The target is a cyclic nucleotide-binding domain-containing protein from Micrococcales.

Target sequence: MTRYGPYAETTPRGQTGWLDGARRPVPEHLRLMLGHLDGVGKYTYSIWRATNPESIIVTRKDTGDTFLQAAGSASAMTLEIRKPGPDGKGRLYTVGRGAATGEATILIPINDERAVRVFADEVFSADDAAAVFTQYYETGTLAEPFVFRELDPSFVGGPQEDEVLDEGRRT

Starting nanobody, numbered sequentially along the chain: EVQLVESGGGLVQAGESLRLSCAASGSISGYLSLGWYRQPPGKQREGVAAIWVGDILAYAESVKGRFAISKANAKNTVYLQMNSLRPEDTAVYYCKVVLNYQSYWGQGTQVTVSS

Co-folded model of the target and the binder:
């Protein structure tokens, strides 16, 4: 199947489409998209493995239980992965590099009304995030040395609605 | 409970500068976010500049290097300095404050840049 890749994306401008290497190598494309995040109008970039890879047209209903999403700005963003938890159900995790101690005090904007508190080892530049996205694209997962902290709604500041916090971040 | 009033808009020539002000009716010292948004004619409202708590500044790519957001805490006021204005900067500019888990918006001020 060469008309679309096994991955789809939602761009910082909110457009959903197939992620492929037709225009440029995928790692370079990932870096470009992450570099567009500005923390004021373009907050997020996400990729996922499509549940219907034979479709000509990707839609949001093709999204499975797994994805990787960046939120913030090119200089400082968080990465979140949705993947099966210990019980086999999809759960959302903040990606870190380990060794974090103390308290989560760094605020990263995630949309025009909300920010999330994270630890220092959970903040990525666009360059560092591109490496993480490339690993996810190439392998379908993230492994060591990354650590995963299950999302805690108390880390999210700003106007709140209970069901949004249960589903993770707004995009 | 917090009211925001924008001022400083008007008609200017391309290349000129304007400074917008947004006065809050109460203290903004506990803010999560202070921001400016704009709505160009016939288009959706878009983010322009923001100050996040901790003095983290964010700018849309189209205004970087030309616009500067700032605040005066003692005056409960947010500013937008707009330099090197272009016709495409023509819009209604809105102030937004996120405070105490609520979002507050001003009524907007018109900026028109003629060539």

All structures and binding effects described here were computed, not measured.

## Mutant 1: V98Y

Val98, in the binder's CDR3, rested against the target's Pro159. For the V98Y mutant, binding was predicted to deteriorate, and the swap was dropped. No reliable pose emerged, so it was only a guess that tyrosine was too bulky here.

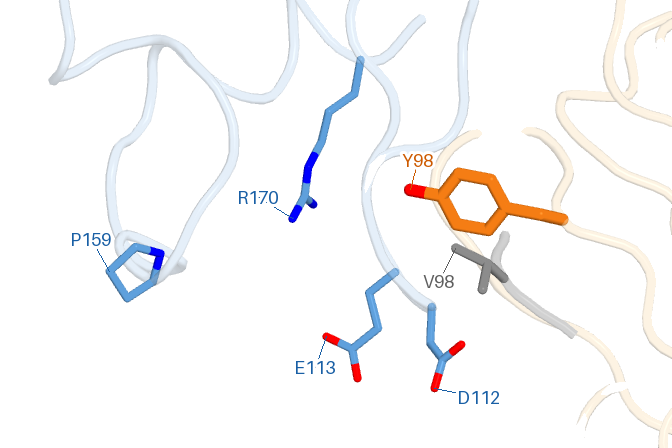
V98Y near target Asp112, Glu113 and Pro159, with the old side chain gray, the new one orange and target residues blue. These views use one predicted model apiece and draw its polar contacts as dashes; the description keeps to bonds found in a majority of the models.

## Mutant 2: L32D

Leu32 in CDR1 grazed the target's Leu107, Glu113, Ala115, Gly157 and Gly158. The computed verdict on L32D was destabilizing, so leucine stayed. The mutant could not be placed with confidence; a carboxylate probably suited neither the largely nonpolar patch nor nearby Glu113.

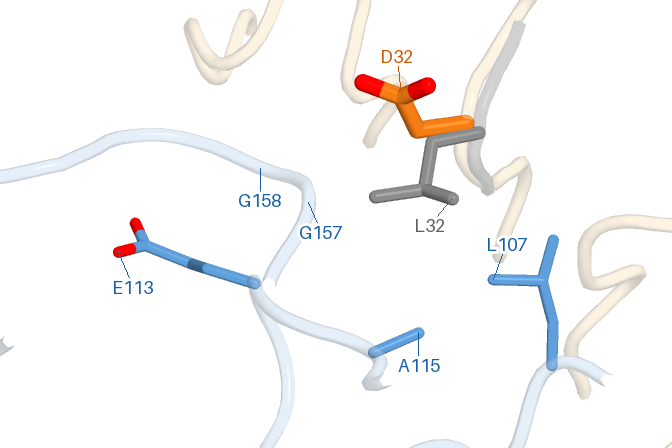
L32D laid onto the parent's pose, with target Leu107, Glu113 and Ala115.

## Mutant 3: W52V

Trp52 in CDR2 lay against the target's Pro109, Arg114 and Ala115. The binder with W52V was a weaker predicted hit than the parent and was set aside. Its pose was uncertain, perhaps because a short, branched valine could not cover the surface that the indole had.

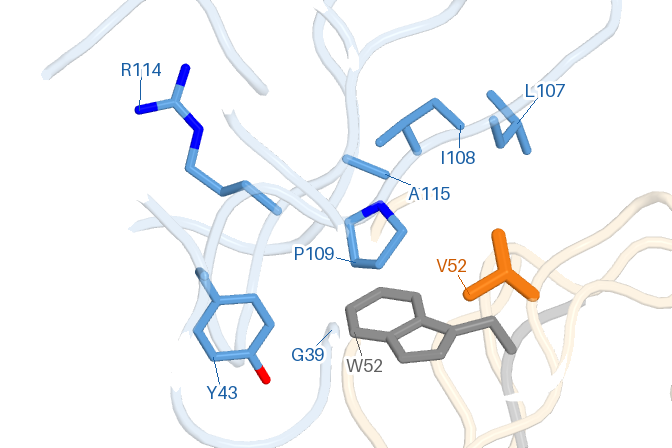
W52V beside target Pro109, Arg114 and Ala115.

## Mutant 4: G30N and L32F

Both swaps fell in CDR1, where Gly30 had no steady partner and Leu32 only brushed the target. Against the parent, G30N with L32F was predicted to make a better binder, and both were carried forward. Phe32 settled against the target's Arg114, Ala115, Gly157 and Gly158, while binder Trp52 picked up target Glu113. Glycines leave backbone exposed for a flat ring to lie on, which may explain the gain. Asn30 made no lasting contact, but its contribution was not separated.

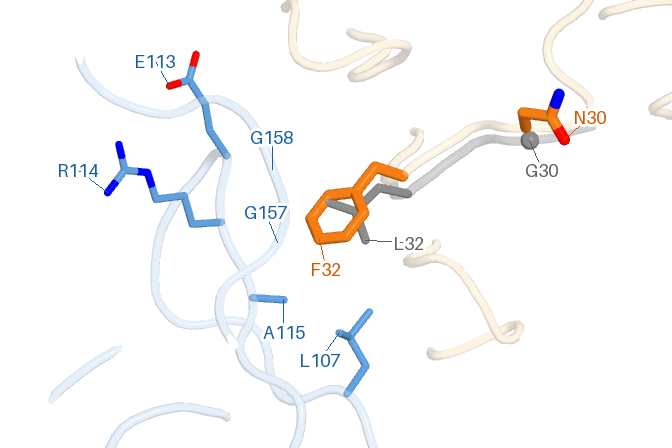
L32F and G30N, with target Arg114, Ala115, Gly157 and Gly158.

## Mutant 5: V53P

Val53 in CDR2 lightly touched the target's Leu107. In the V53P mutant, predicted recognition was far poorer than in the parent, which was retained. No convincing pose was found. Proline restricts the backbone and lacks an amide hydrogen, so it may have distorted the loop beside binder Trp52.

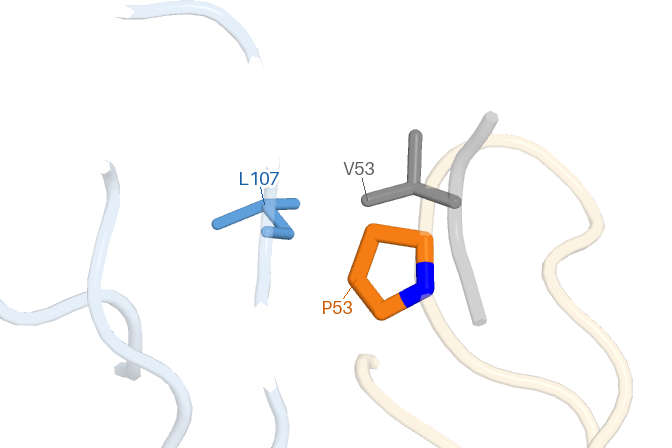
V53P beside target Leu107.

## Mutant 6: S33R, A58S and K96L

Ser33 in CDR1 skimmed the target's Asp112, Lys96 in CDR3 hydrogen-bonded to that residue's backbone, and Ala58 in CDR2 sat on target Gly39 and Val40. With S33R, A58S and K96L together, modelled binding deteriorated, and none was kept. There was no dependable pose. Leucine could not have supplied lysine's hydrogen bond, although any of the swaps might have been responsible.

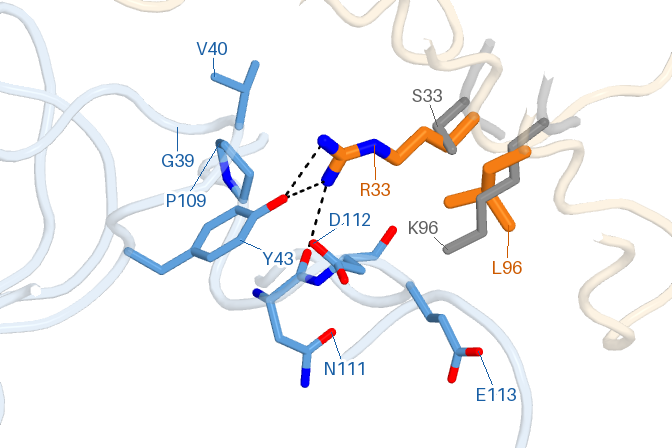
S33R and K96L near target Asn111, Asp112 and Glu113.

## Mutant 7: I56F

Ile56 in CDR2 leaned on the target's Leu107. The prediction for I56F came out destabilizing, and isoleucine stayed. Phe56 met target Pro109 instead, and binder Lys96 gained a salt bridge to target Asp112. Apparently these did not make up for the lost aliphatic fit against Leu107.

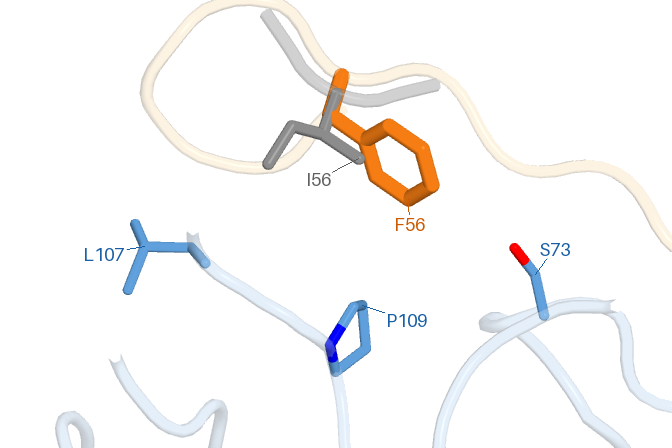
I56F with target Ser73, Leu107 and Pro109.

## Mutant 8: F32S, W52L and A58W

The binder's Phe32 and Trp52 shared target Arg114 and Ala115, among other partners, while Ala58 met target Gly39 and Val40. With F32S, W52L and A58W, the binder was a far weaker predicted hit, and the parent stood. It had no well-defined pose. Removing two central rings was a plausible cause, as was crowding from the new tryptophan.

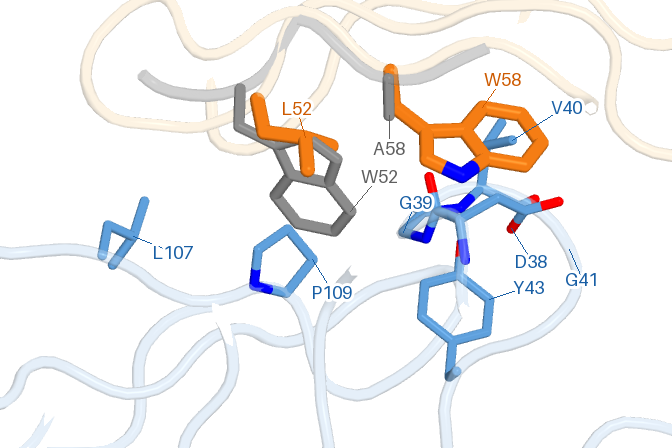
W52L and A58W laid onto the parent's pose, with target Gly39, Val40 and Pro109.

## Mutant 9: Y101H

Tyr101 in CDR3 lay on the target's Pro159. Relative to the parent, Y101H was expected to give a better binder, and it was adopted. His101 only grazed target Gly158 and Pro159, while binder Lys96 formed a salt bridge with target Asp112. That bridge had also appeared with I56F, so the contacts did not fully explain the gain.

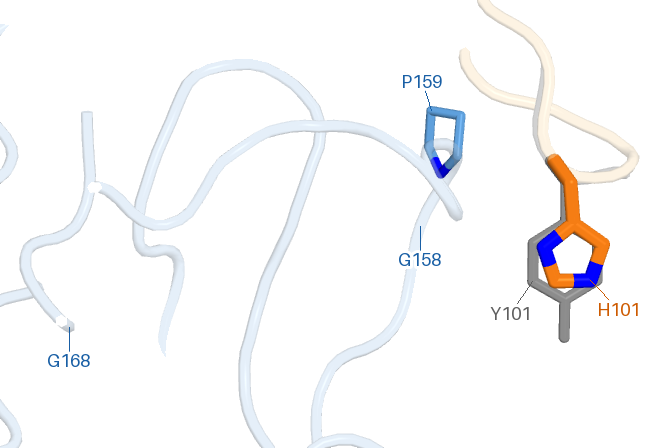
Y101H beside target Gly158 and Pro159.

## Mutant 10: V53I

The binder's Val53 still made only glancing contact with target Leu107. In the V53I mutant, computed recognition was poorer than in the parent, so valine remained. Ile53 touched Leu107 just as lightly: the extra carbon bought no packing, but the contacts gave no reason for the loss.

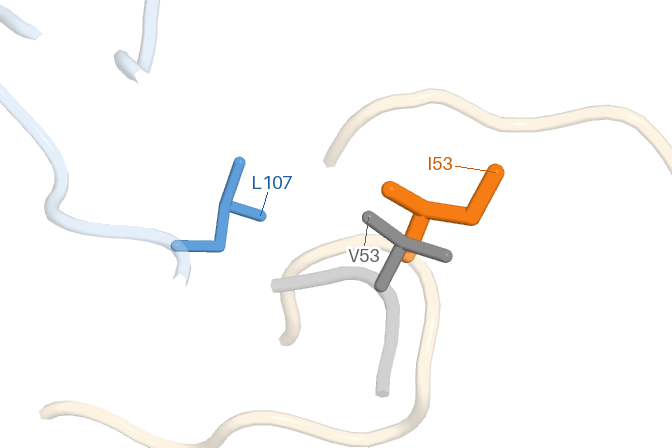
V53I beside target Leu107.

## Mutant 11: A58N

The binder's Ala58 rested on the target loop at Gly39 and Val40. For A58N, binding was predicted to improve, and this mutant became the parent. Asn58 stayed against Gly39 and hydrogen-bonded to its backbone, while binder His101 gained a bond to the backbone of target Gly158. A short amide seemed well matched to the loop's accessible main chain.

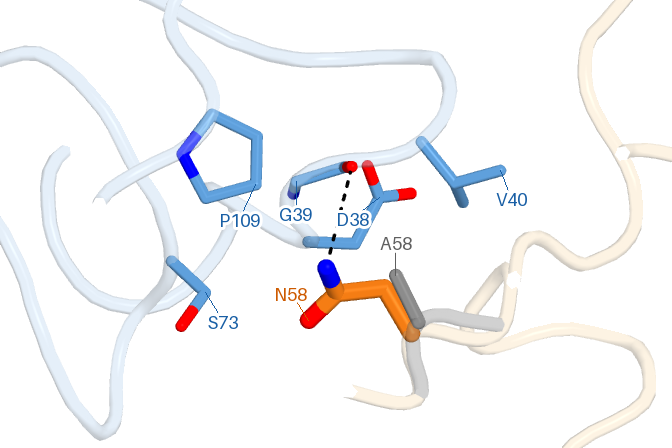
A58N with target Asp38, Gly39 and Val40.

## Mutant 12: W52F

The binder's Trp52 now spanned target Pro109 and Asp112 through Ala115. The computed verdict on W52F was stabilizing, and the swap was kept. Phe52 nestled against target Tyr43, Pro109 and Asp112. Binder Phe32 traded target Gly157 for Asp112 and Glu113, binder Ser33 took over the bond to Asp112's backbone from Lys96, and framework Tyr37 lost its contact with Asp112. The smaller ring probably let the interface reseat while preserving an aromatic face that valine and leucine lacked.

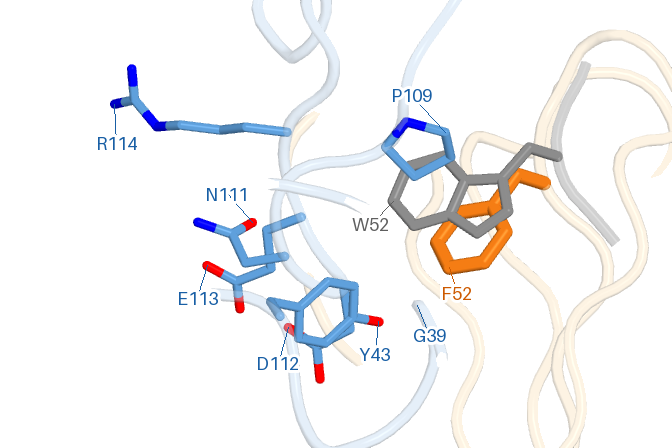
W52F among target Tyr43, Pro109 and Asp112.

## Mutant 13: S33R, N58R and N100Y

The binder's Ser33 and Asn58 bonded to the target backbone at Asp112 and Gly39, respectively; Asn100 in CDR3 had no steady partner. The binder with S33R, N58R and N100Y was a far weaker predicted hit and was discarded. No trustworthy pose resulted. Long arginines may have been unable to reproduce those close backbone bonds, though no swap was tested alone.

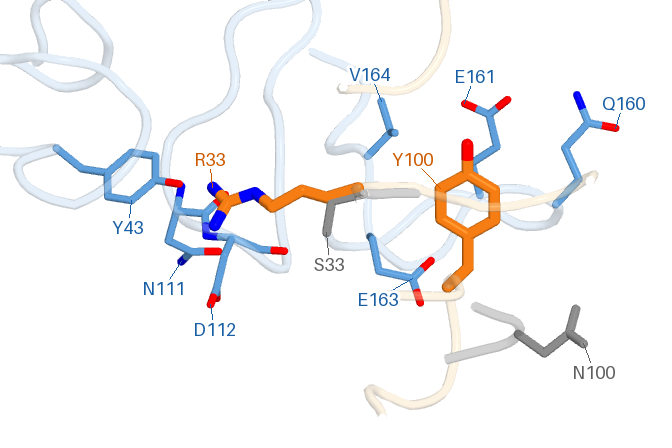
S33R and N100Y laid onto the parent's pose, with target Asp112, Gln160 and Glu161.

## Mutant 14: F52W and N58K

In CDR2, Phe52 touched target Tyr43, Pro109 and Asp112, and Asn58 held target Gly39. Against the parent, F52W with N58K was predicted to make a far poorer binder, so neither was kept. Trp52 restored its earlier contacts and the surrounding arrangement. Lys58 lay against target Gly39 and Pro109 and bonded to Ser73, but lost the Gly39 backbone bond. Undoing W52F likely explained part of the drop, and losing that bond may have deepened it.

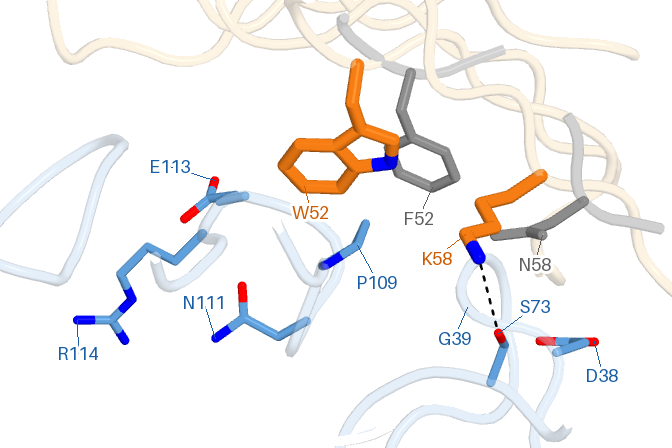
F52W and N58K with target Gly39, Ser73, Pro109 and Arg114.

## Mutant 15: S33Y, V53Y and L57I

In the binder, Ser33 bonded to the backbone of target Asp112, Val53 brushed target Leu107, and CDR2's Leu57 had no consistent contact. With S33Y, V53Y and L57I, predicted recognition improved over the parent, and all three were carried forward.

Tyr33 lay against Asp112, while Ile57 still had no steady partner. Tyr53 reached across target Leu107, Gly158, Pro159 and Asp162, hydrogen-bonding to the last. In CDR3, Lys96 packed against target Asp112, and Asn100 and His101 bonded to target Gln160 and Glu161, respectively. Tyr53 had the reach and hydroxyl that isoleucine and proline lacked, an attractive explanation, but the credit belonged to the set.

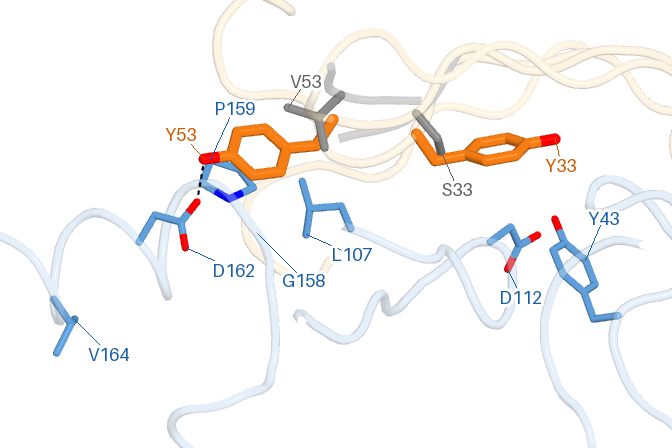
V53Y and S33Y with target Leu107, Asp112, Pro159 and Asp162.

## Mutant 16: Y59R

Tyr59 in CDR2 skirted the target's Asp38 and Val40. For Y59R, predicted binding was essentially unchanged, and the parent was retained. Arg59 made the same faint contacts, suggesting a position too peripheral for the charge to matter.

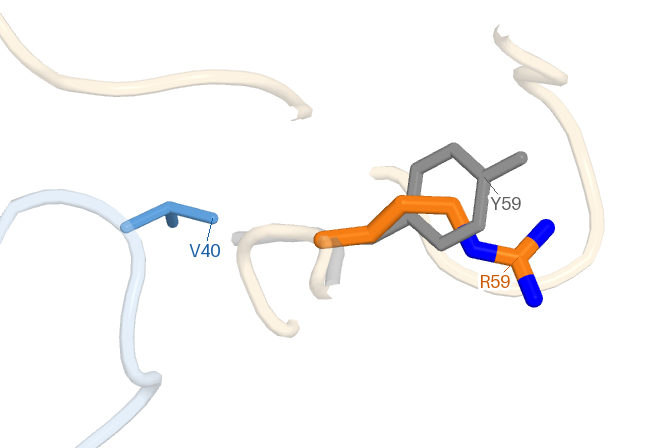
Y59R beside target Val40.

## Mutant 17: S103P

Ser103 in CDR3 hydrogen-bonded to the target's Glu113. S103P was computed to be roughly neutral for binding, and serine stayed. Pro103 lost the bond and scarcely reached Glu113, so that bond probably contributed little.

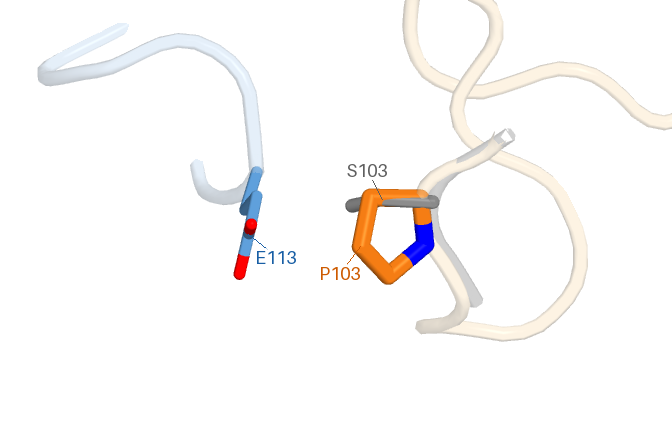
S103P beside target Glu113.

## The design and its target

The best design was mutant 15, predicted to bind far better than the start, with a confidently modelled interface. It carried G30N, L32F, S33Y, W52F, V53Y, L57I, A58N and Y101H.

Final sequence: EVQLVESGGGLVQAGESLRLSCAASGSISNYFYLGWYRQPPGKQREGVAAIFYGDIINYAESVKGRFAISKANAKNTVYLQMNSLRPEDTAVYYCKVVLNHQSYWGQGTQVTVSS

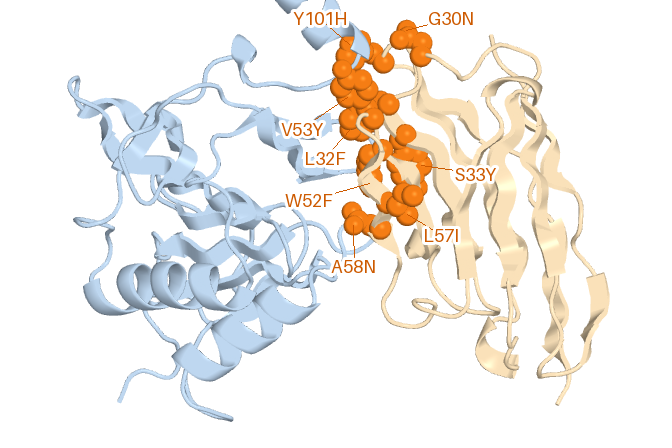
The whole final complex, with the target pale blue, the binder pale orange and side chains that differ from the start as orange spheres.

The predictions favored aromatic binder residues over the target's Leu107 to Ala115 stretch. Phenylalanine outdid tryptophan at position 52, against target Tyr43 and Pro109. Phe32, Tyr33 and Tyr53 extended that surface, with Phe32 and Tyr53 also reaching target Pro159, although each arrived alongside other swaps. Aliphatic side chains were preferred to rings at binder Ile56 and Val98.

Around this core, the models favored well-placed polar groups: the binder's Asn58 on the backbone of target Gly39, its Tyr37 and Lys96 on target Asp112, and its Asn100 and His101 on the target helix at Gln160 and Glu161. Binder positions 59 and 103 tolerated the swaps tried. The predictions argued against aspartate at 32, valine at 52, and proline or isoleucine at 53. Arginine at 33 and large side chains at 58 also looked best avoided, though that evidence came only from combined swaps.